Target, a nucleotidyltransferase domain-containing protein from Candidatus Chrysopegis kryptomonas: MVRKWKWELYLNSIEKLAIEKLKNELLKIDGVVKVILFGSKVRGDFPRKSSIKSGESDIDILIIIEDLSSKDAVIKCVSEIELEYDIVLSPVIYTLKEYETNLKLKSPFFERIENEGISLL

Starting minibinder, 65 residues: QDLLEAYKEIYYKIQYVAWQFRRGKYQSKNKKDKKYYGYEYQYSMGILRGLKRIIRYLKEEEKKQ

Backbone model:
């Protein structure tokens, strides 16, 4: 089972625990299709991250759901992890239709996801 | 209705608002709108930080029984 080593490269120990818990809880939600880490925590956070914040670090997460029926469950799940582990998650949530449409259109954000994203599922 | 749960429900609603502004930022085609959505996103994140502190306080009070 390959998987956990990729997302552990740039996460501290609390962040690793939180992301593992988040992954497991999201898998319990019907309609969650993809969970993708992106942003500075994936790129290595070194290109221009002179701002070592005073203990707060954003973890950028793209969550793809089949449709909006899972929206509230996903928001609650993300929020509970933030509260339990005292971390900052920065989710962005799209439906599968929106995701597929943006990929076909080569939308800039979604192209970056295809090039840099790390899938947790 | 329990006060802790009431604040958690507000937290979820503000999280949804933050999500909407972040979507707007990524979907905007011009710099003015991107800046507007980015500002509103950061403002919403500030509200979430404050709510998190209140929720943490209420959880600690609940433990005192």
């Amino acid at each position: 089972m390959v998987r956990k080593w990729k997302w552990e490269l740039y996460l501290n120990s609390i962040e690793k625990l939180a992301i593992e818990k988040l992954k497991n809880e999201l898998l319990k939600i019907d309609g969650v299709v993809k969970v993708i880490l992106f942003g500075s925590k994936v790129r290595g956070d070194f290109p221009r991250k002179s701002s070592i914040k005073s203990g707060e670090s954003d973890i950028d997460i793209l969550i793809i759901i089949e449709d909006l029926s899972s929206k509230d469950a996903v928001i609650k799940c993300v929020s509970e992890i933030e509260l339990e582990y005292d971390i900052v998650l920065s989710p962005v949530i799209y439906t599968l239709k929106e995701y597929e449409t943006n990929l076909k259109l080569k939308s800039p954000f979604f192209e970056r996801i295809e090039n840099e994203g790390i899938s947790l599922l | 209705q329990d006060l802790l749960e009431a604040y958690k429900e507000i937290y979820y609603k503000i999280q949804y608002v933050a999500w909407q502004f972040r979507r707007g930022k990524y979907q905007s085609k011009n710099k003015k709108d991107k800046k507007y959505y980015g500002y509103e996103y950061q403002y919403s994140m500030g509200i979430l930080r404050g709510l998190k502190r209140i929720i943490r306080y209420l959880k600690e009070e609940e433990k005192k029984q």

The site on the target combines a helical surface (Lys71 to Leu83), a loop carrying Asp86, and a strand (Val88 to Tyr94), with Asp60, Glu98 and Phe109 nearby. The binder meets it with two helices. All structures and outcomes here are computed predictions of the interface, not measurements.

Each step makes two replacements in the parent sequence, the best binder so far, and is compared with it. Replaced residues are always the binder's, and the partners they touch are the target's.

Q: In helix 1, Ile10 has no steady contact, while Arg23 hydrogen-bonds to the Ile93 backbone, lies against Tyr94 and forms a salt bridge with Glu98. What do I10A and R23Y do?

A: The variant ranks lower. Tyr23 keeps Tyr94 and hydrogen-bonds to Glu98, but the salt bridge and backbone bond disappear. That may be the cost, though Ala10, still out of contact, could affect the binder itself.

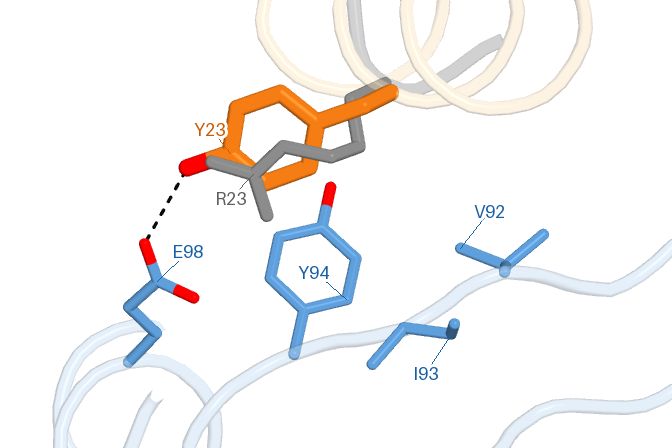
R23Y beside target Ile93, Tyr94 and Glu98, with the old side chain gray, the new one orange and target residues blue. The close-ups each come from a single predicted structure, whose polar contacts are dashed; a bond that most other predictions lack is treated as absent in the text.

Q: Tyr12 in helix 1 rests on Lys76 and Ser79 and hydrogen-bonds to Glu80; Ile55 in helix 2 touches Leu83. What follows from Y12E and I55K?

A: The design is far less likely to bind, by the model, which finds no reliable placement for it. Plausibly Glu12 repels the target's Glu80, and lysine is a poor partner for nonpolar Leu83.

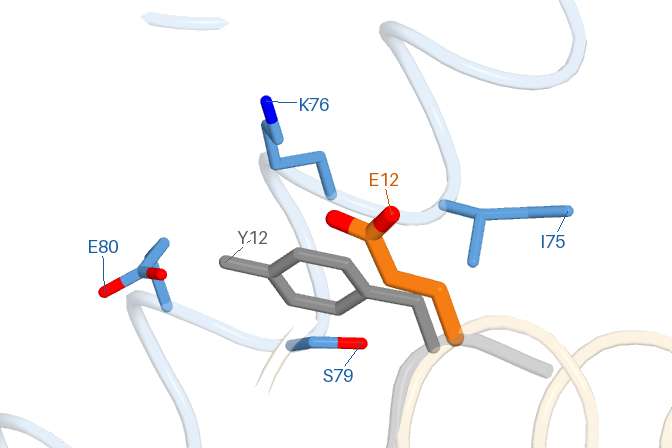
Y12E laid onto the parent's pose, near target Lys76, Ser79 and Glu80.

Q: Tyr16 in helix 1 leans on Lys71 and Ile75, and Arg23 holds Ile93, Tyr94 and Glu98. How do Y16K and R23K fare?

A: They score below the parent sequence. Lys16 keeps Ile75 and pairs with Asp72. Lys23 retains the salt bridge but loses the backbone bond, and the binder's Gln15 lets go of Ser79. An extra charge pair apparently cannot make up for these losses.

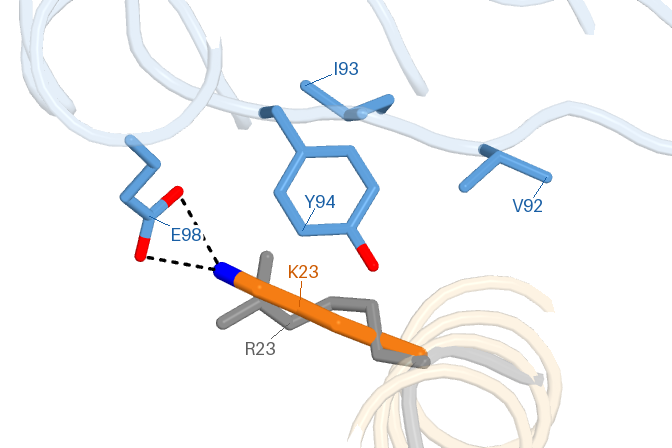
R23K near target Ile93, Tyr94 and Glu98.

Q: Arg22 in helix 1 pairs with Asp60, bonds to the Ser90 backbone and touches Val92. What happens with R22Y plus Y16G, which removes the ring beside Lys71 and Ile75?

A: The modelled interaction gets stronger, and both replacements carry forward. Tyr22 hydrogen-bonds to Asp60 and lies across Ser90 and Val92, while Gly16 only grazes Ile75. The binder's Gln15 and Trp19 now reach Pro91, suggesting that the helix settles differently against the strand.

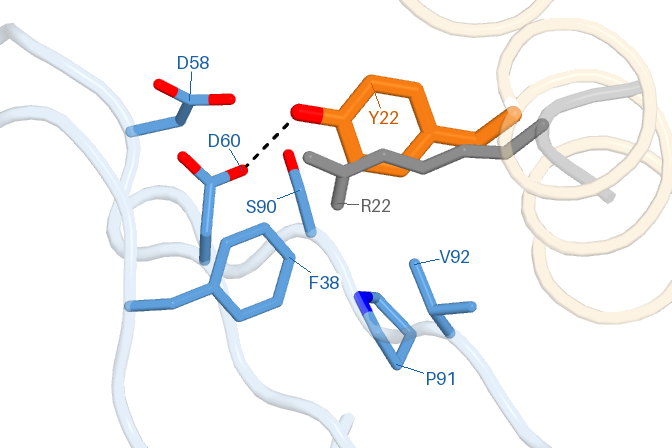
R22Y among target Asp60, Ser90 and Val92.

Q: Also in helix 1, Trp19 spans Lys71, Ile75, Pro91 and Ile93, and Tyr26 contacts Phe38 and Phe109. What is the effect of W19S and Y26E?

A: The design ranks much higher and becomes the parent sequence. Ser19 sits against Pro91 and hydrogen-bonds to its backbone. Glu26 keeps Phe109 and adds a salt bridge to Arg112, while the binder's Tyr22 picks up Phe38. A small polar residue may fit the strand better than tryptophan, but the pair shares the credit.

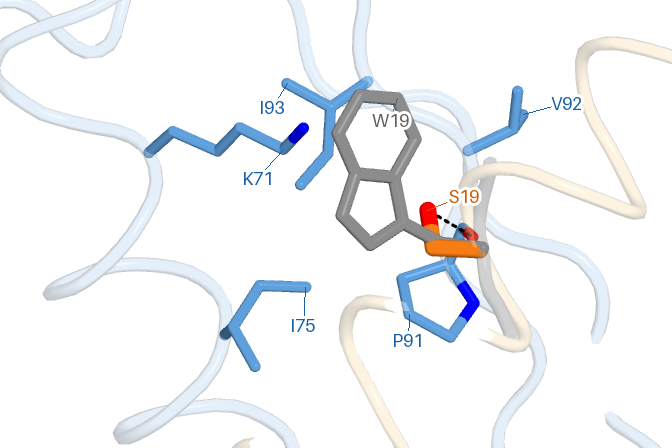
W19S with target Ile75, Pro91 and Ile93.

Q: In helix 2, Met45 brushes Val88 and Ser90, and Ile55 rests on Leu83. What comes of M45R and I55Y?

A: The pair is predicted to be damaging. Arg45 gains a salt bridge to Glu82 and a bond to the Leu89 backbone, and Tyr55 still meets Leu83. However, the binder's Glu26 loses Arg112, so the larger side chains may shift the fit.

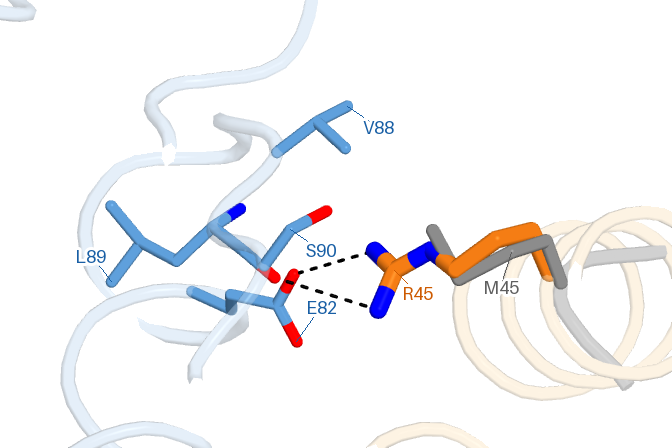
M45R near target Glu82, Leu89 and Ser90.

Q: Lys8 in helix 1 scarcely reaches Glu80, and Lys59 in helix 2 scarcely reaches Leu83. Do K8R and K59E matter?

A: They are predicted to be tolerated, with about the same rank, and the parent sequence stays. Arg8 skims Leu83 and Glu59 has no lasting contact, as suits peripheral positions. The binder's Arg56 loses its salt bridge to Asp86 without evident cost.

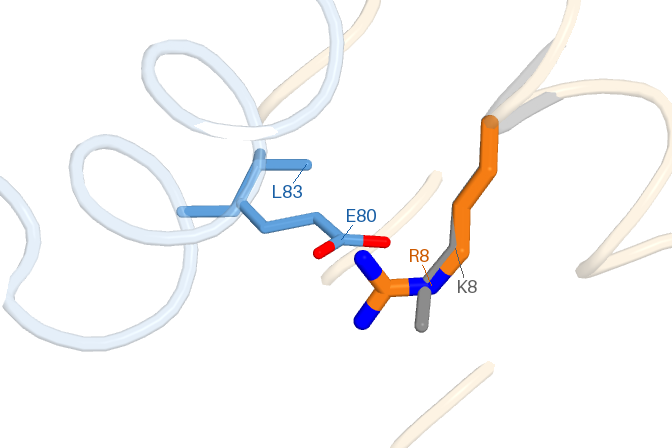
K8R beside target Glu80 and Leu83.

Q: Tyr11 in helix 1 covers Ser79 and Leu83 and hydrogen-bonds to Glu82; Glu26 meets Phe109 and Arg112. How do Y11Q and E26Y compare?

A: They score far below the parent sequence. Gln11 keeps Glu82 and Leu83 but leaves Ser79, and the binder's Tyr12 loses Glu80. Tyr26 keeps only Phe109. The ring at 11 may help seat its neighbour, though undoing Y26E could also contribute.

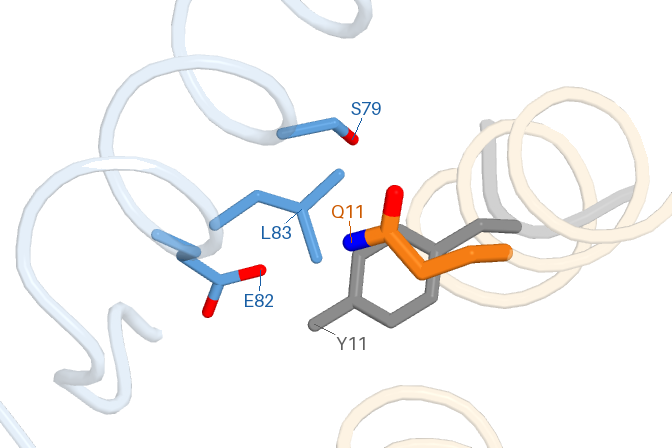
Y11Q against target Ser79, Glu82 and Leu83.

Q: Gln20 in helix 1 lightly touches Lys71, and Arg23 engages Ile93, Tyr94 and Glu98. What do Q20E and R23M bring?

A: The modelled interaction gets weaker. Glu20 forms a salt bridge with Lys71, but Met23 merely rests on Ile93 and Tyr94. Position 23 probably benefits from a polar group that can engage Glu98.

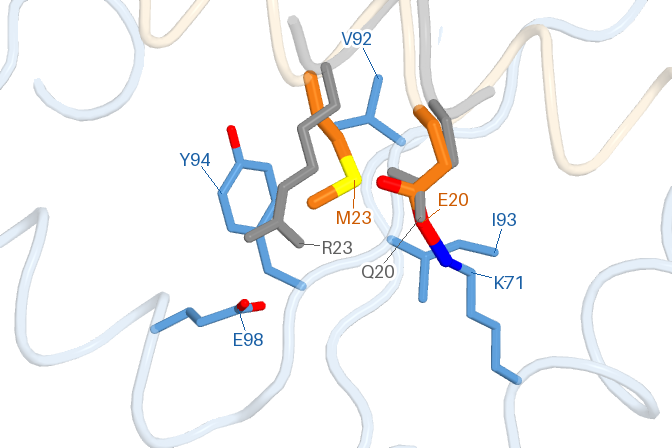
R23M and Q20E with target Lys71, Ile93, Tyr94 and Glu98.

Q: Suppose Y11R removes the ring on Ser79, Glu82 and Leu83, while R23Y removes the arginine on Ile93, Tyr94 and Glu98. What results?

A: This variant ranks lower. Arg11 pairs with Glu82, and Tyr23 hydrogen-bonds to Glu98. As with glutamine at 11, the Ser79 contact goes and the binder's Tyr12 loses Glu80, again suggesting that the two tyrosines work together.

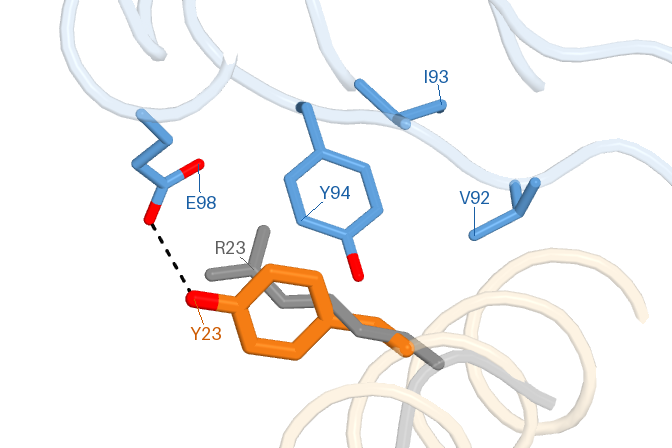
R23Y beside target Ile93, Tyr94 and Glu98.

Q: Ser19 bonds to the Pro91 backbone, and Gln20 grazes Lys71. How does the binder respond to S19P and Q20T?

A: By the model, it is much less likely to bind. Pro19 touches Pro91 without the hydrogen bond, Thr20 still only grazes Lys71, and the binder's Tyr22 loses Asp60 and Ser90. Proline cannot donate a hydrogen bond and may also distort the helix.

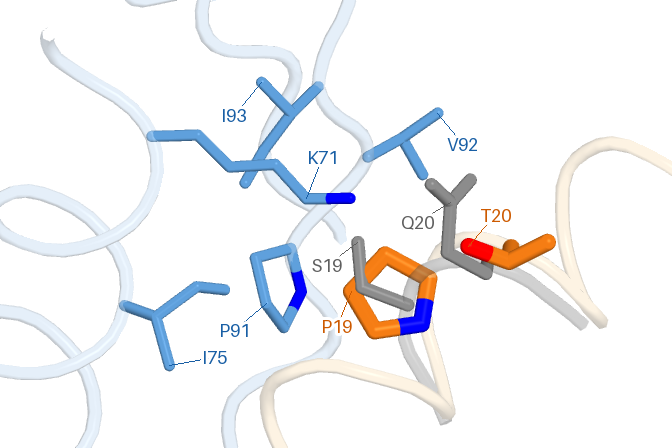
S19P and Q20T near target Lys71 and Pro91.

Q: Ile55 lies against Leu83, which Lys59 only just reaches. What about I55K and K59I?

A: The modelled interaction gets much weaker. Lys55 bonds to the Leu83 backbone instead of packing there, and Ile59 finds no steady partner. The binder's Lys52 also leaves Leu83, and its Arg56 leaves Asp86. Helix 2 probably relies on a snug nonpolar contact here.

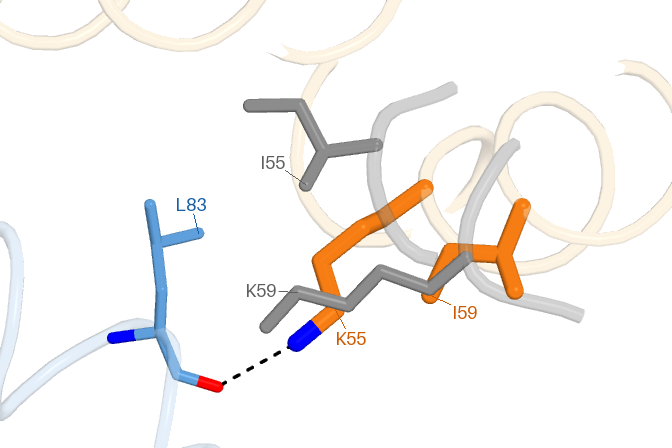
I55K and K59I around target Leu83.

Q: Arg23 pairs with Glu98, and Glu26 with Arg112. What happens when R23E reverses one charge and E26N removes the other?

A: The design scores below the parent sequence. Glu23 pairs with Lys71 and makes several contacts from Val92 to Tyr94, but none with Glu98. Asn26 keeps only Phe109. The new contacts seemingly fail to offset the loss of both original partners.

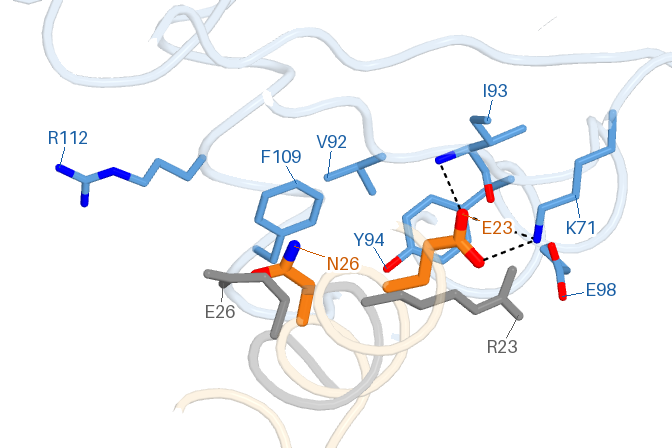
R23E and E26N with target Lys71, Tyr94, Glu98, Phe109 and Arg112.

Q: Gln15 in helix 1 touches Ile75 and Pro91 and hydrogen-bonds to Glu82; Glu26 meets Phe109 and Arg112. Where do Q15Y and E26V lead?

A: To a lower rank. Tyr15 spreads over Val78 and Ser79 too and bonds to the Leu89 backbone, but loses the Glu82 hydrogen bond. Val26 keeps only Phe109. The binder's Ser19 stops packing against Pro91, and its Tyr22 leaves Phe38, so the ring may act as a wedge.

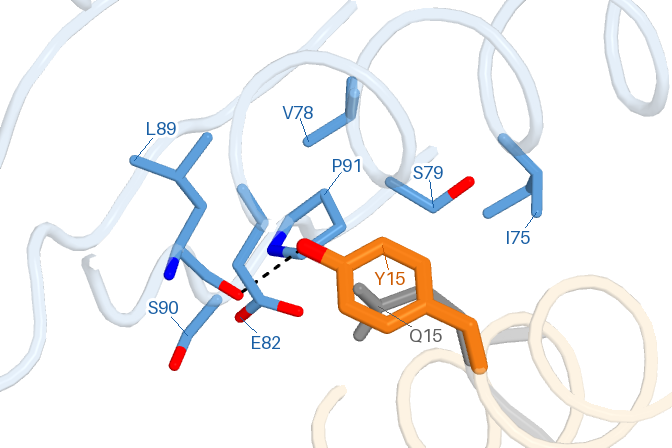
Q15Y among target Ile75, Glu82, Leu89 and Pro91.

Q: Ser19 sits on Pro91, and Arg23 reaches Ile93, Tyr94 and Glu98. What is predicted for S19K with R23M?

A: They are predicted to be severely damaging, and no dependable complex emerges. Met23 appeared earlier in a milder setback, which suggests that lysine is too long for position 19 or is repelled by the target's Lys71.

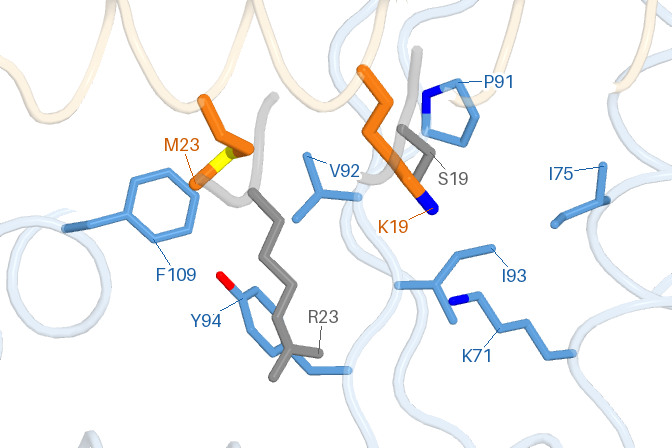
S19K and R23M near target Lys71, Pro91, Tyr94 and Glu98.

Q: Tyr41 in helix 2 hydrogen-bonds to Asp58 and Ser90, and Arg23 holds Ile93, Tyr94 and Glu98. How do R23H and Y41Q fare?

A: They are predicted to be advantageous, and both enter the parent sequence. His23 lies on Tyr94 and hydrogen-bonds to Glu98, Gln41 skims Ser90, and the binder's Met45 reaches Asp58. The contacts do not readily explain the gain: the salt bridges to Glu98 and Arg112 and the Ile93 backbone bond all go, so none appears essential.

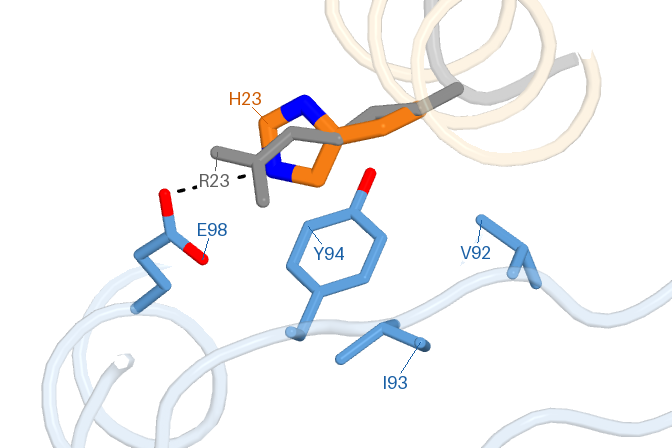
R23H beside target Tyr94 and Glu98.

Q: Tyr12 covers Lys76, Ser79 and Glu80, and Glu26 touches Phe109. What do Y12D and E26P do?

A: The variant ranks far lower, with no trustworthy placement on the target. Asp12 would put an acid beside Glu80, as Glu12 did, and Pro26 may disrupt helix 1.

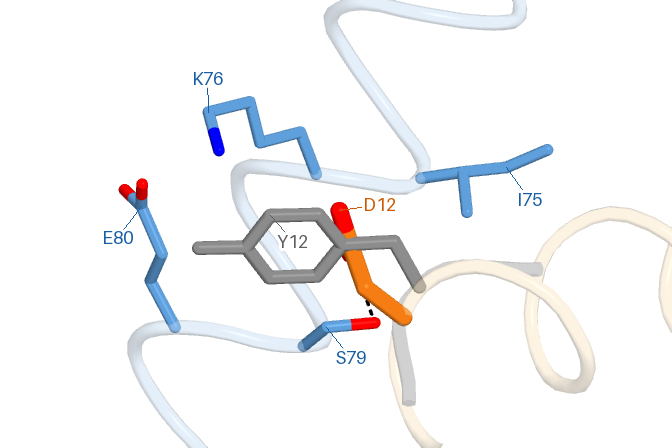
Y12D near target Lys76, Ser79 and Glu80.

Q: Tyr22 contacts Phe38, Ser90 and Val92 and hydrogen-bonds to Asp60. What if Y22V accompanies E26P, at the Phe109 contact?

A: The design is far less likely to bind, by the model, and its position is uncertain. Valine lacks the reach and hydroxyl of tyrosine, though Pro26 could be responsible here too.

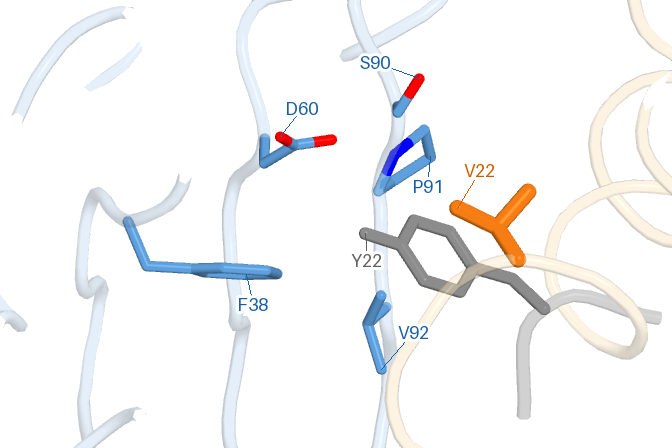
Y22V among target Phe38, Asp60, Ser90 and Val92.

Q: In helix 1, Gln20 now hydrogen-bonds to Lys71, while Gln27 rests on Tyr94 and hydrogen-bonds to it. What changes with Q20N and Q27E?

A: The variant scores about level with the parent sequence, which is retained. Asn20 and Glu27 make the same contacts, probably because both can still accept hydrogen bonds.

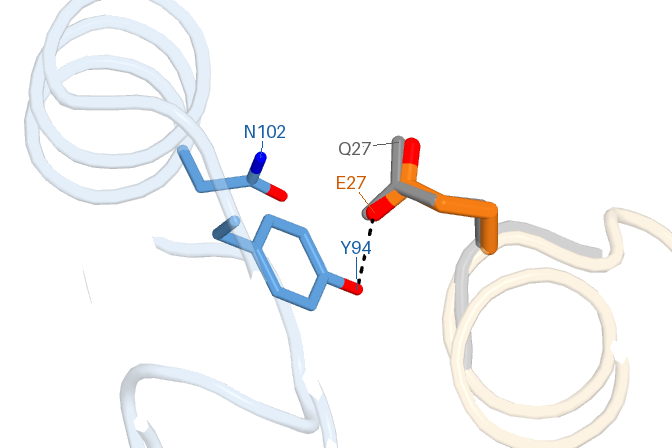
Q27E near target Tyr94 and Asn102.

The best design overall carries Y16G, W19S, R22Y, R23H, Y26E and Y41Q. It ranks far above the start, with a confidently predicted interface.

Final sequence: QDLLEAYKEIYYKIQGVASQFYHGKEQSKNKKDKKYYGYEQQYSMGILRGLKRIIRYLKEEEKKQ

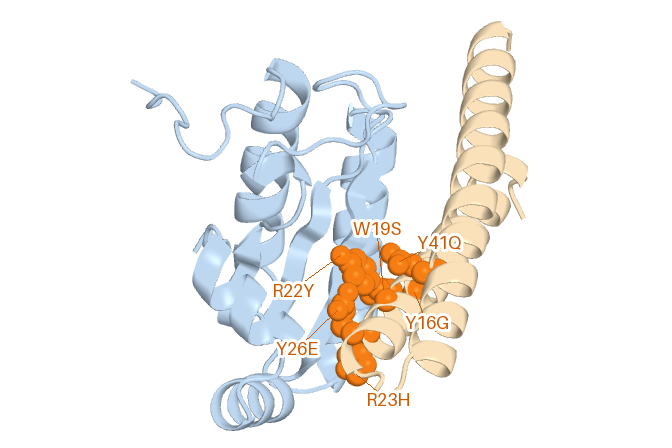
The final complex, with the target pale blue, the binder pale orange and side chains that differ from the start as orange spheres.

Because replacements came in pairs, each position's role is an inference. Against the target's helix, the predictions favor binder tyrosines at 11 and 12, covering Lys76, Ser79 and Leu83 and hydrogen-bonding to Glu82 and Glu80, with Gln15 also bonding to Glu82. In helix 2 they favor a compact nonpolar residue at 55 on Leu83, beside Lys52, which pairs with the target's Asp86.

Along the target's strand, they favor small binder residues at 16 and 19, with serine bonding to the Pro91 backbone, and tyrosine at 22 spanning Phe38, Asp60 and Val92. Position 23 suits a polar side chain touching Tyr94 and Glu98, best as histidine alongside Gln41, and 26 suits glutamate beside Phe109. Binder positions 8, 20, 27 and 59 accept some variation.

The predictions argue against acids at 12, lysine at 19 or 55, proline at 19 or 26, and giving up the ring at 11. An added salt bridge is no guarantee of a gain, especially when neighbouring contacts are lost.